Reshaping a minibinder against a phage repressor-like domain

The surface this binder covers has two parts: a helix running into a short loop with exposed backbone, and a later helix lined with aromatic and basic side chains. It belongs to a bacteriophage CI repressor helix-turn-helix domain-containing protein from Alcaligenaceae. The binder is a helical miniprotein of 74 residues. Every structure here, and the effect of every mutation, is computed rather than measured.

Target sequence: MMDADGGQKQRIQQKEDELRDRVIYLAMDLAPAGRGIYRYLEERTGIPAARWQNVMLKRQLPTLAMLIALLDYRRPYAEWLLTGDDLGQGRSPSNERWESFLKHREWVQGNKAAGKED

Starting binder: PDNVEVNLVMMTMLEVPDPDDAADHIADYLAEMPEADAERIIAELEELAKENPGISRSQVRRVARRLRELRRRQ

Predicted complex (target, then binder):
């Protein structure tokens, strides 16, 4: 059982990280392939490409502006985006698709950041 | 409906330094989905490679070849 002080801060940080992953998913869903995803996101949302890139590379947490912008185009995902659960009525990726996305994105992050971790 | 998957594959090709490791990972990923979906994604990558110098035609062909090998071996 975790320490109450450390456990609460770690739980909030984990939820923030999970929210970021869902933002990344929706941003990749919104952007057509092959056209410079960060440039496209800037053109469509008005949020600078560098900020999208920082979130995509997990250098920053998503901003409120990004949440608002994504939900302007993907409103049925709102419950899933904010909570991780569509409550049976909204939209979300299937569990299989979501877990596959997370697994492969985490692999890329591990192999990109270190160059040769293993 | 396929934006996420194609974007993920493209970022893997661009961000992972070893092209063989990238191709193996991408083939493993595509093997987890139905064959028709994987084939559609490969076809889209082949089209994108014609206009996008960041996507190597030879790497896309390597992915396709390894995916076929994985499926034959089960």
């Amino acid at each position: 059982m975790m320490d109450a002080d450390g456990g609460q801060k770690q739980r909030i940080q984990q939820k923030e990280d999970e929210l970021r992953d869902r933002v990344i998913y929706l941003a990749m869903d919104l952007a057509p392939a092959g056209r410079g995803i960060y440039r496209y996101l800037e053109e469509r949302t008005g949020i600078p490409a560098a900020r999208w890139q920082n979130v995509m590379l997990k250098r920053q947490l998503p901003t409120l502006a990004m949440l608002i912008a994504l939900l302007d185009y993907r409103r049925p995902y709102a419950e899933w985006l904010l909570t991780g659960d569509d409550l049976g009525q909204g939209r979300s990726p299937s569990n299989e698709r979501w877990e596959s996305f997370l697994k492969h994105r985490e692999w890329v992050q591990g192999n990109k950041a270190a160059g040769k971790e293993d | 409906p396929d934006n996420v998957e194609v974007n993920l594959v493209m970022m893997t090709m661009l961000e992972v330094p070893d092209p063989d490791d990238a191709a193996d990972h991408i083939a493993d990923y595509l093997a987890e989905m139905p064959e028709a979906d994987a084939e559609r994604i490969i076809a889209e990558l082949e089209e994108l490679a014609k206009e996008n110098p960041g996507i190597s035609r030879s790497q896309v062909r390597r992915v396709a070849r390894r995916l076929r090998e994985l499926r034959r071996r089960q």

The binder lays its first helix across both parts, touching target M28 through G34 on one side and R97 through V108 on the other. Its second helix sits against target S100, H104 and W107. Each design is compared with the baseline, the best sequence up to that point.

We begin with N7->L. Binder N7, in the first helix, rests on target M28 and hydrogen-bonds to the backbone of M28 and A31. When this mutation is applied, predicted binding weakens drastically, and the baseline stays. No reliable bound arrangement emerges, so there are no new contacts to inspect. Leucine has no polar group, and it probably leaves that backbone without a partner.

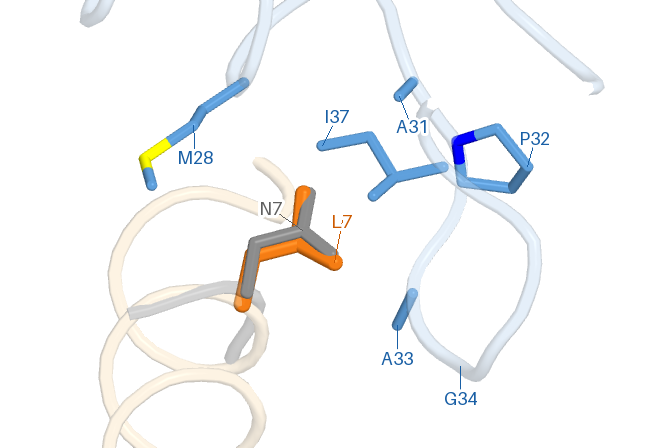
N7->L near target M28 and A31 to G34, with the old side chain gray, the new one orange and target residues blue. Only one of the repeated predictions is pictured each time, with dashes for its possible hydrogen bonds; some don't hold up in repeat predictions, and the text doesn't count them.

Binder L48, in the third helix, lies against target A33 and G34. If we introduce L48->I, we see essentially steady predicted binding, and leucine is kept. Isoleucine touches the same two residues, so this small patch seems indifferent to where the side chain branches.

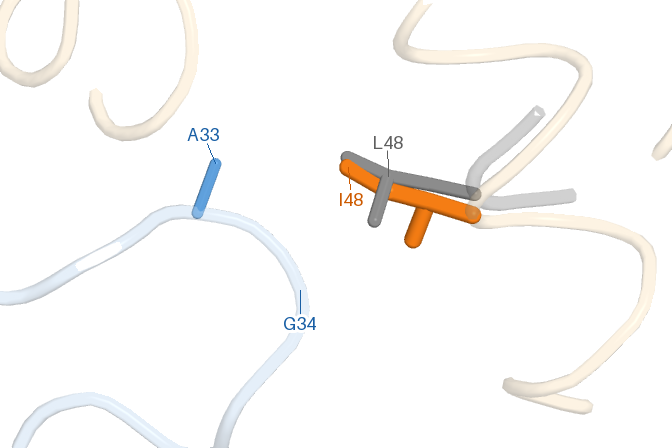
L48->I beside target A33 and G34.

The next design combines N7->Q, Y29->F and G54->E. Binder N7 holds the backbone of target M28 and A31, Y29 leans on target S100 and H104, and G54 has no lasting contact. This variant is predicted to engage the target about as strongly as the baseline and is not adopted. Q7 keeps the M28 packing and the A31 bond, F29 keeps both neighbors, and E54 only grazes target G34. The substitutions look tolerable, though opposing effects could cancel.

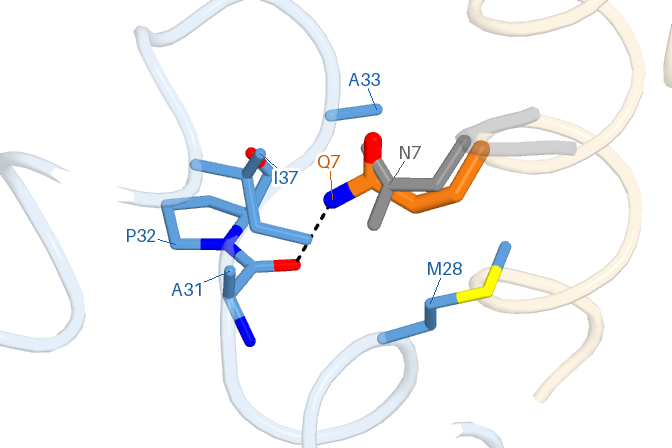
N7->Q with target M28, A31, P32, A33 and I37.

N7->E puts an acid in place of the binder amide that bonds to target M28 and A31. Should it be adopted, the target is expected to be held more weakly, so asparagine remains. E7 still rests on M28, but trades both bonds for one to the G34 backbone, and binder N3 loses its bond to target D29. A carboxylate cannot donate hydrogen bonds to backbone carbonyls, which would explain why both it and leucine fall short of an amide.

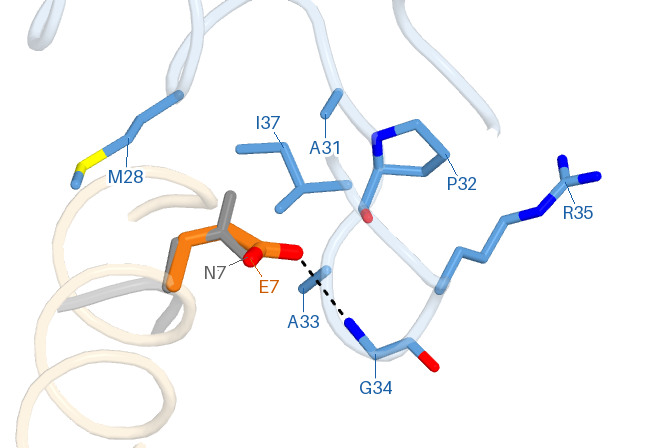
N7->E beside target M28 and the stretch from A31 to R35.

Now take P1->S, N3->R and N7->Q together. Binder P1 bonds through its backbone to target R97, N3 to the backbone of D29 and A31, and N7 to that of M28 and A31. Here is what the trio does: it raises predicted affinity, and becomes the baseline. S1 only brushes target D29 and R97. R3 keeps the D29 bond and lies along D29 and P32, despite the nearby positive charge of target R74. Q7 bonds to A31 and extends its packing to I37, while binder D37 gains a salt bridge to target R97. The longer side chains may cover the loop more fully, but no single mutation can be credited.

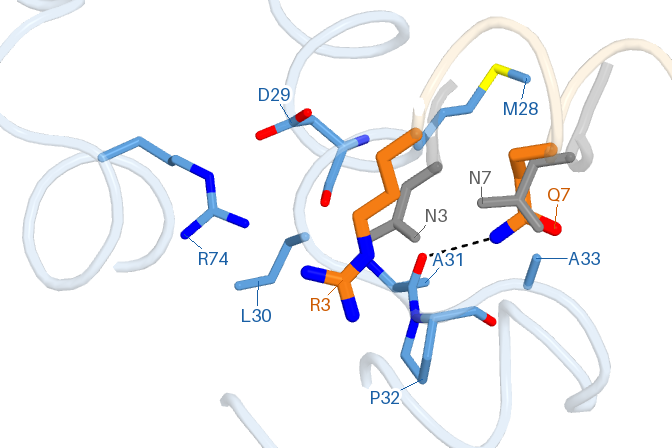
N3->R and N7->Q with target M28 to A33 and R74.

D21->V changes a residue in the binder's second helix that just skims target W107. When you put it in, predicted affinity falls, and aspartate stays. Valine does pack against W107, but binder P17 loses target K112 and A113, and Y29 loses S100. A beta-branched residue may sit awkwardly in this helix and shift its neighbors.

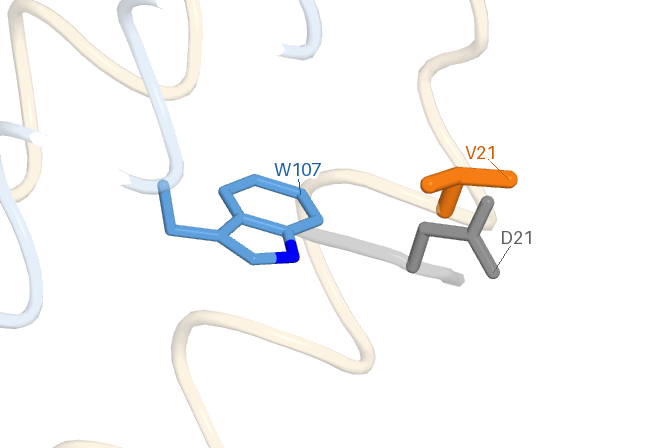
D21->V next to target W107.

E5->W, E15->Q and D37->E come as a set. Binder E5 and D37 both form salt bridges with target R97, and E15 lies against K112. With these applied, modelled binding weakens sharply, and the baseline stands. W5 packs on target R97 and F101, Q15 touches V108 and K112, and E37 keeps its bridge. However, the bridges from binder positions 2 and 5 to R97 are gone. Lost charge pairing is a plausible cause, though the three effects cannot be separated.

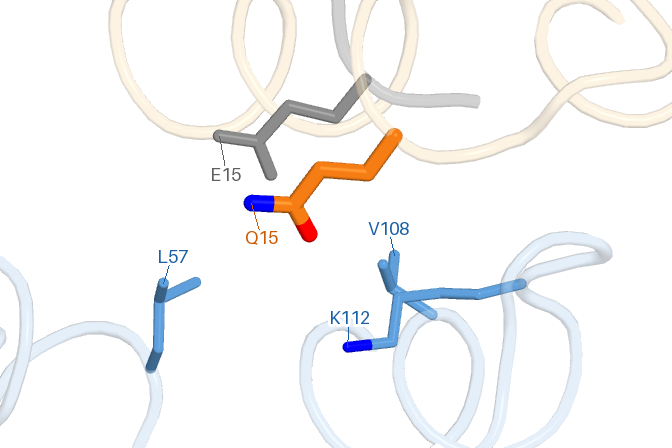
E15->Q with target L57, V108 and K112.

Binder V4 nestles among target Y25, M28, D29 and F101. If we introduce V4->Y, we see much looser predicted binding, so valine is retained. Tyrosine touches Y25 and R97 but gives up the other three neighbors, and binder L8 comes away from F101. The ring appears too large for this recess and probably displaces the helix.

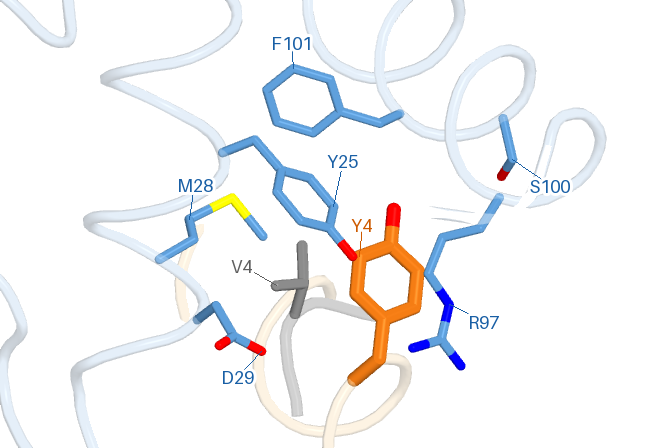
V4->Y among target Y25, M28, D29, R97, S100 and F101.

R73->Q alters the binder's fourth helix, where arginine has no persistent contact with the target. The variant is predicted to engage about as strongly as the baseline, which is unchanged. Glutamine is equally uninvolved, as suits a position outside the interface.

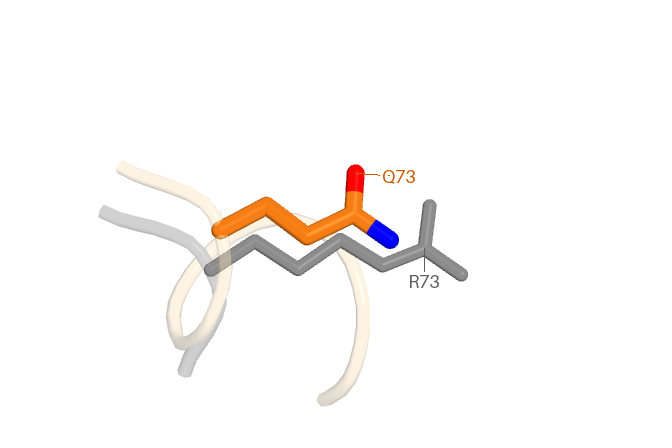
R73->Q, with no target residue close enough to be drawn.

Binder V16, in the loop after the first helix, rests on target W107. Should V16->I be adopted, the target is expected to be held more weakly, and valine therefore stays. Isoleucine contacts V108 instead, while binder P17 loses target K112 and A113. One extra methylene seems enough to reposition this loop.

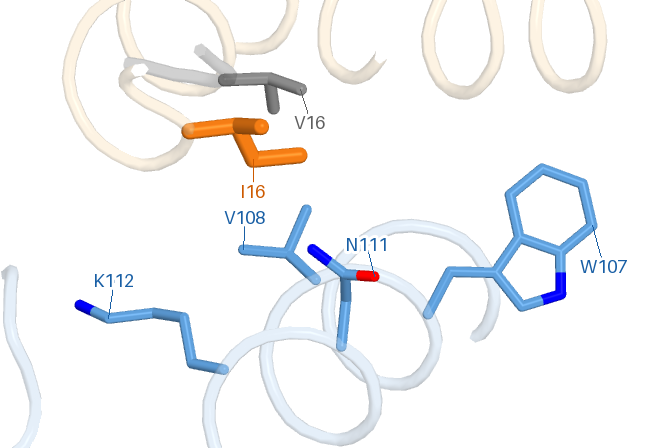
V16->I with target W107, V108, N111 and K112.

D2->E, D37->E and R40->M all concern target R97, which pairs with binder D2 and D37 and has the like charge of R40 close by. Together they lower predicted affinity and are set aside. M40 makes no regular contact and E37 keeps its bridge, but E2 hardly reaches R97, and binder E5 no longer packs against it. Any relief of repulsion may be outweighed by a poorer arrangement of the acids.

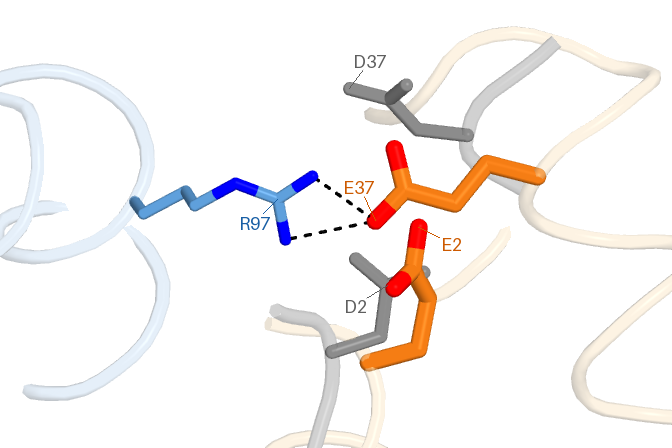
D37->E and D2->E around target R97.

Next come E5->I, E15->D and M33->Y. Binder E5 packs and pairs with target R97, E15 touches K112, and M33 grazes R97. When you put these in, predicted affinity falls steeply, and the baseline holds. The complex is too uncertain to read contacts from. Both designs that remove E5 fare very poorly, which suggests its charge matters, but both also change E15.

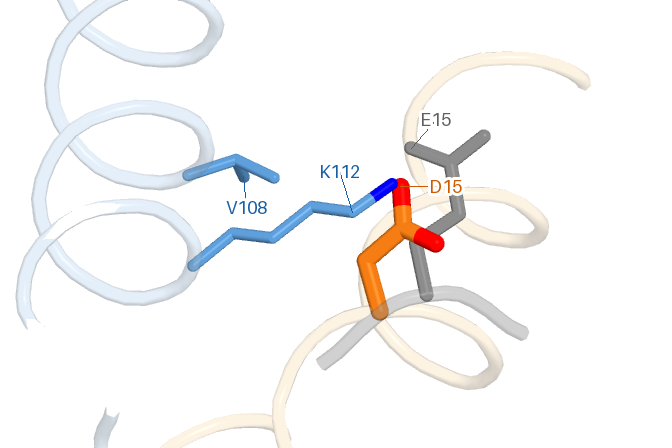
E15->D near target V108 and K112.

Binder M11 lies against target M28 and I37. When M11->Q is applied, binding is predicted to persist much as before, and methionine is kept. Glutamine loses I37 but still packs on M28, so a flexible side chain of similar length apparently suffices.

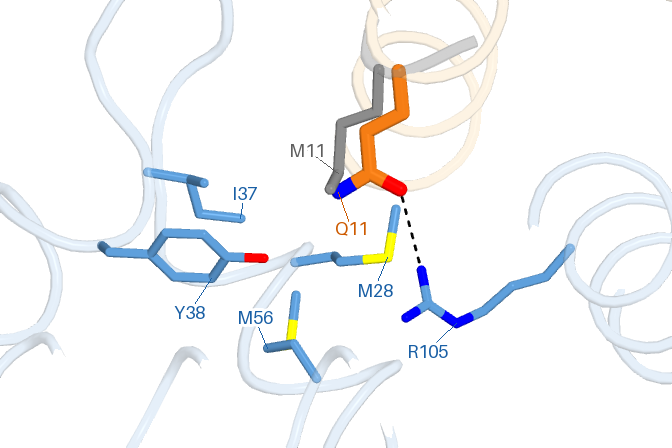
M11->Q with target M28, I37, Y38, M56 and R105.

Another design joins D21->A, Y29->F and A36->E. Binder D21 skims target W107, Y29 leans on S100 and H104, and A36 has no regular partner. If we introduce all three, we see looser predicted binding, and none is carried forward. Their own contacts hardly change, but binder L8 loses target M28, T12 its hydrogen bond to H104, and D37 its bridge to R97. The binder may settle differently, though the local contacts do not show why.

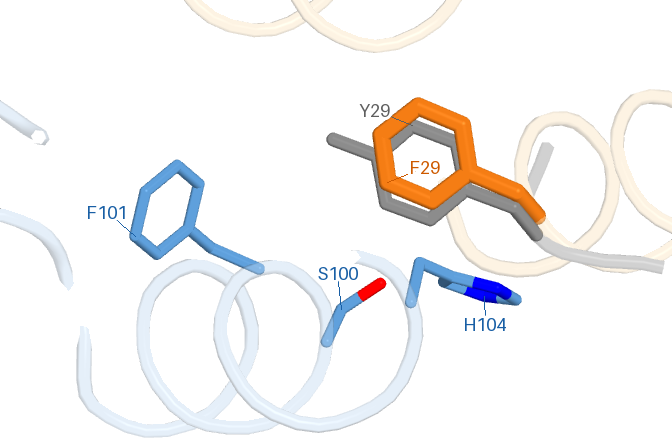
Y29->F beside target S100, F101 and H104.

A36->E then appears alone, at a third-helix position that does not engage the target. This variant is predicted to bind about as strongly as the baseline, which remains in place. Glutamate finds no partner either. That points to D21->A, Y29->F or the combination as the source of the previous loss.

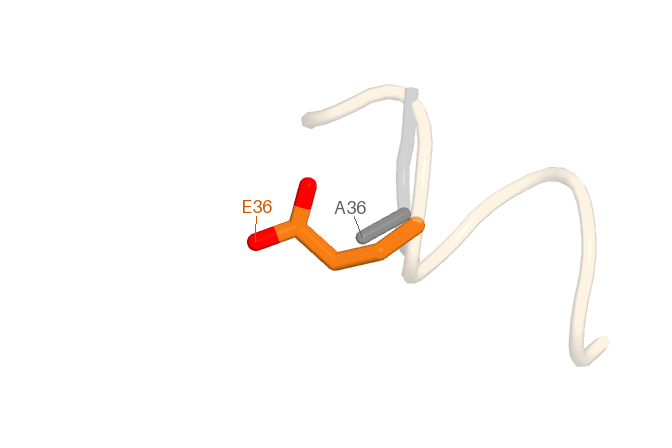
A36->E, with no target residue near enough to be shown.

Consider H25->Q, Y29->F and N52->D. Binder H25 packs on target H104 and W107 and hydrogen-bonds to W107, Y29 touches S100 and H104, and N52 rests on G34. Should these be adopted, the target is expected to be held far more weakly, so the baseline stays. F29 keeps its neighbors and D52 bonds to the backbone of target R35, but Q25 has only a glancing contact with W107, and binder V16 loses that tryptophan. Removing the histidine ring is the likeliest cause, although it is not tested alone.

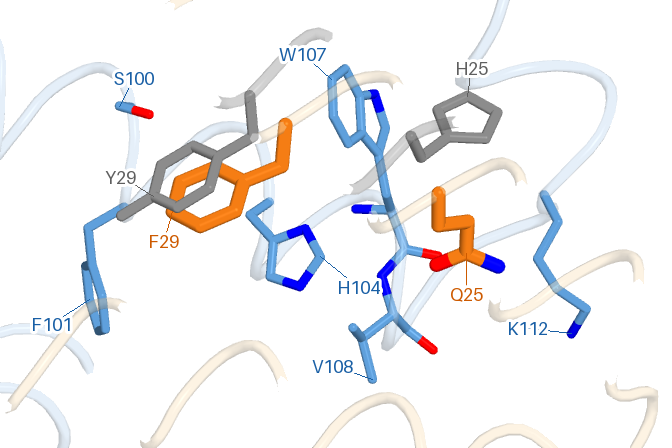
Y29->F and H25->Q with target S100, F101, H104, W107, V108 and K112.

Binder S1 lightly touches target D29 and R97. Here is what S1->Q does: it lowers predicted affinity, and serine is retained. Q1 bonds through its backbone to R97, but binder D2 loses its salt bridge and E5 its packing there. The new bond may come at the expense of more useful contacts with the same arginine.

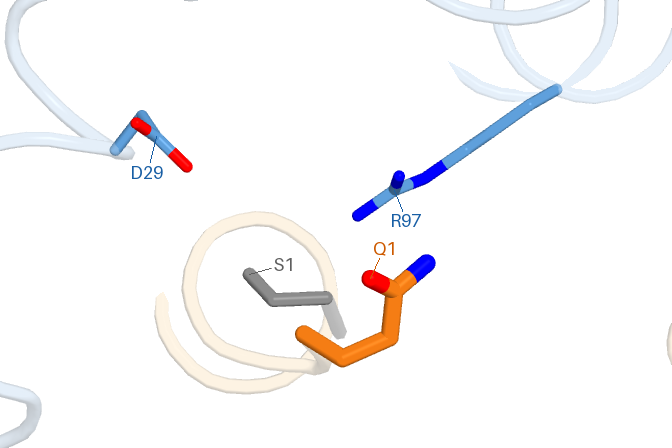
S1->Q near target D29 and R97.

Binder V9, in the first helix, makes no sustained contact with the target. When you put V9->L in, predicted affinity rises, and this becomes the baseline. Leucine reaches target H104, which binder L8, T12, H25 and Y29 already surround. Its extra length probably fills a gap beside the ring, and leucine also suits a helix better than valine.

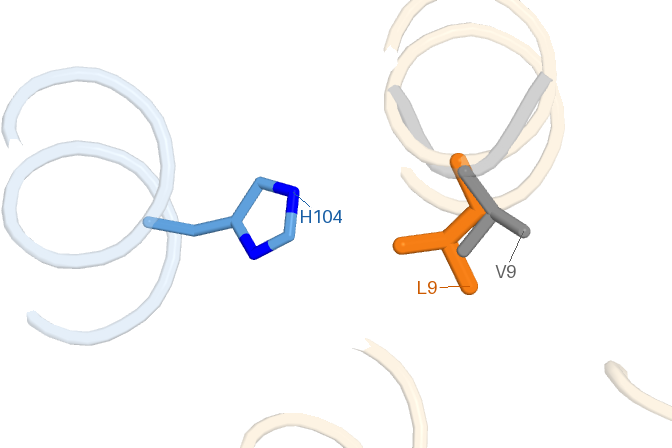
V9->L next to target H104.

Q7->N, M10->I and N52->D are made together. Binder Q7 packs on target M28 and I37 and bonds to the backbone of A31 and P32, M10 covers A33 and G34, and N52 now has no stable contact. When these are applied, modelled binding weakens, and the baseline is kept. N7 bonds to M28 and A31 but loses I37, I10 touches only G34, and D52 engages target R35. Thinner coverage around the loop may be responsible, though the blame cannot be divided.

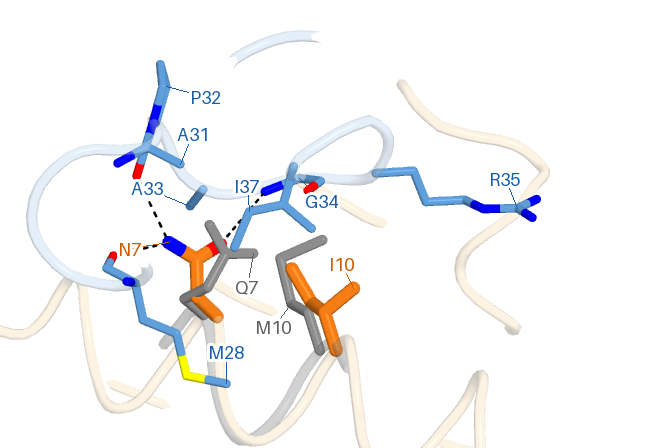
Q7->N and M10->I with target M28, A31 to R35 and I37.

The best design carries P1->S, N3->R, N7->Q and V9->L. It has a confidently modelled interface and is predicted to bind far better than the starting sequence.

Final binder: SDRVEVQLLMMTMLEVPDPDDAADHIADYLAEMPEADAERIIAELEELAKENPGISRSQVRRVARRLRELRRRQ

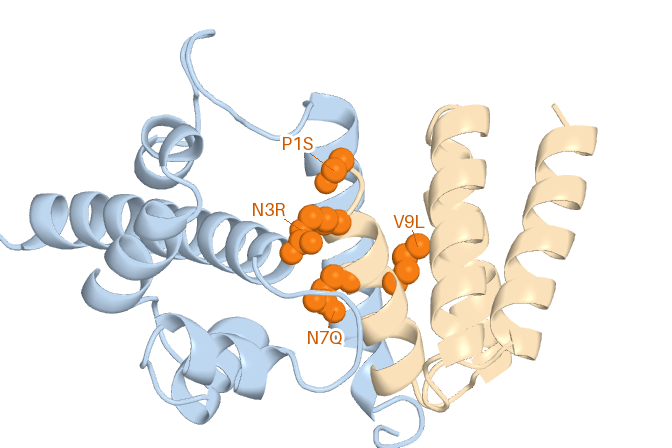
The whole final complex, with the target pale blue, the binder pale orange and side chains that differ from the start as orange spheres.

What the predictions favor on this target begins with hydrogen-bond donors for the backbone from M28 to P32. Binder position 7 wants an amide, glutamine in the best design, rather than leucine or glutamate, and R3 bonds to the same stretch. Position 4 wants a compact hydrophobic residue between target Y25, M28 and F101, where tyrosine fits poorly. Along the target's later helix, the favored arrangement surrounds H104 with binder L8, L9, T12, H25 and Y29, and sets V16 and H25 against W107.

The predictions also favor keeping binder D2, E5 and D37 around target R97, and E15 beside K112, though that evidence comes mostly from combined mutations. Positions 11, 36, 48 and 73 tolerate the substitutions tried. Glutamine at 1, isoleucine at 16 and valine at 21 are best avoided: each makes a new contact of its own while existing ones are lost.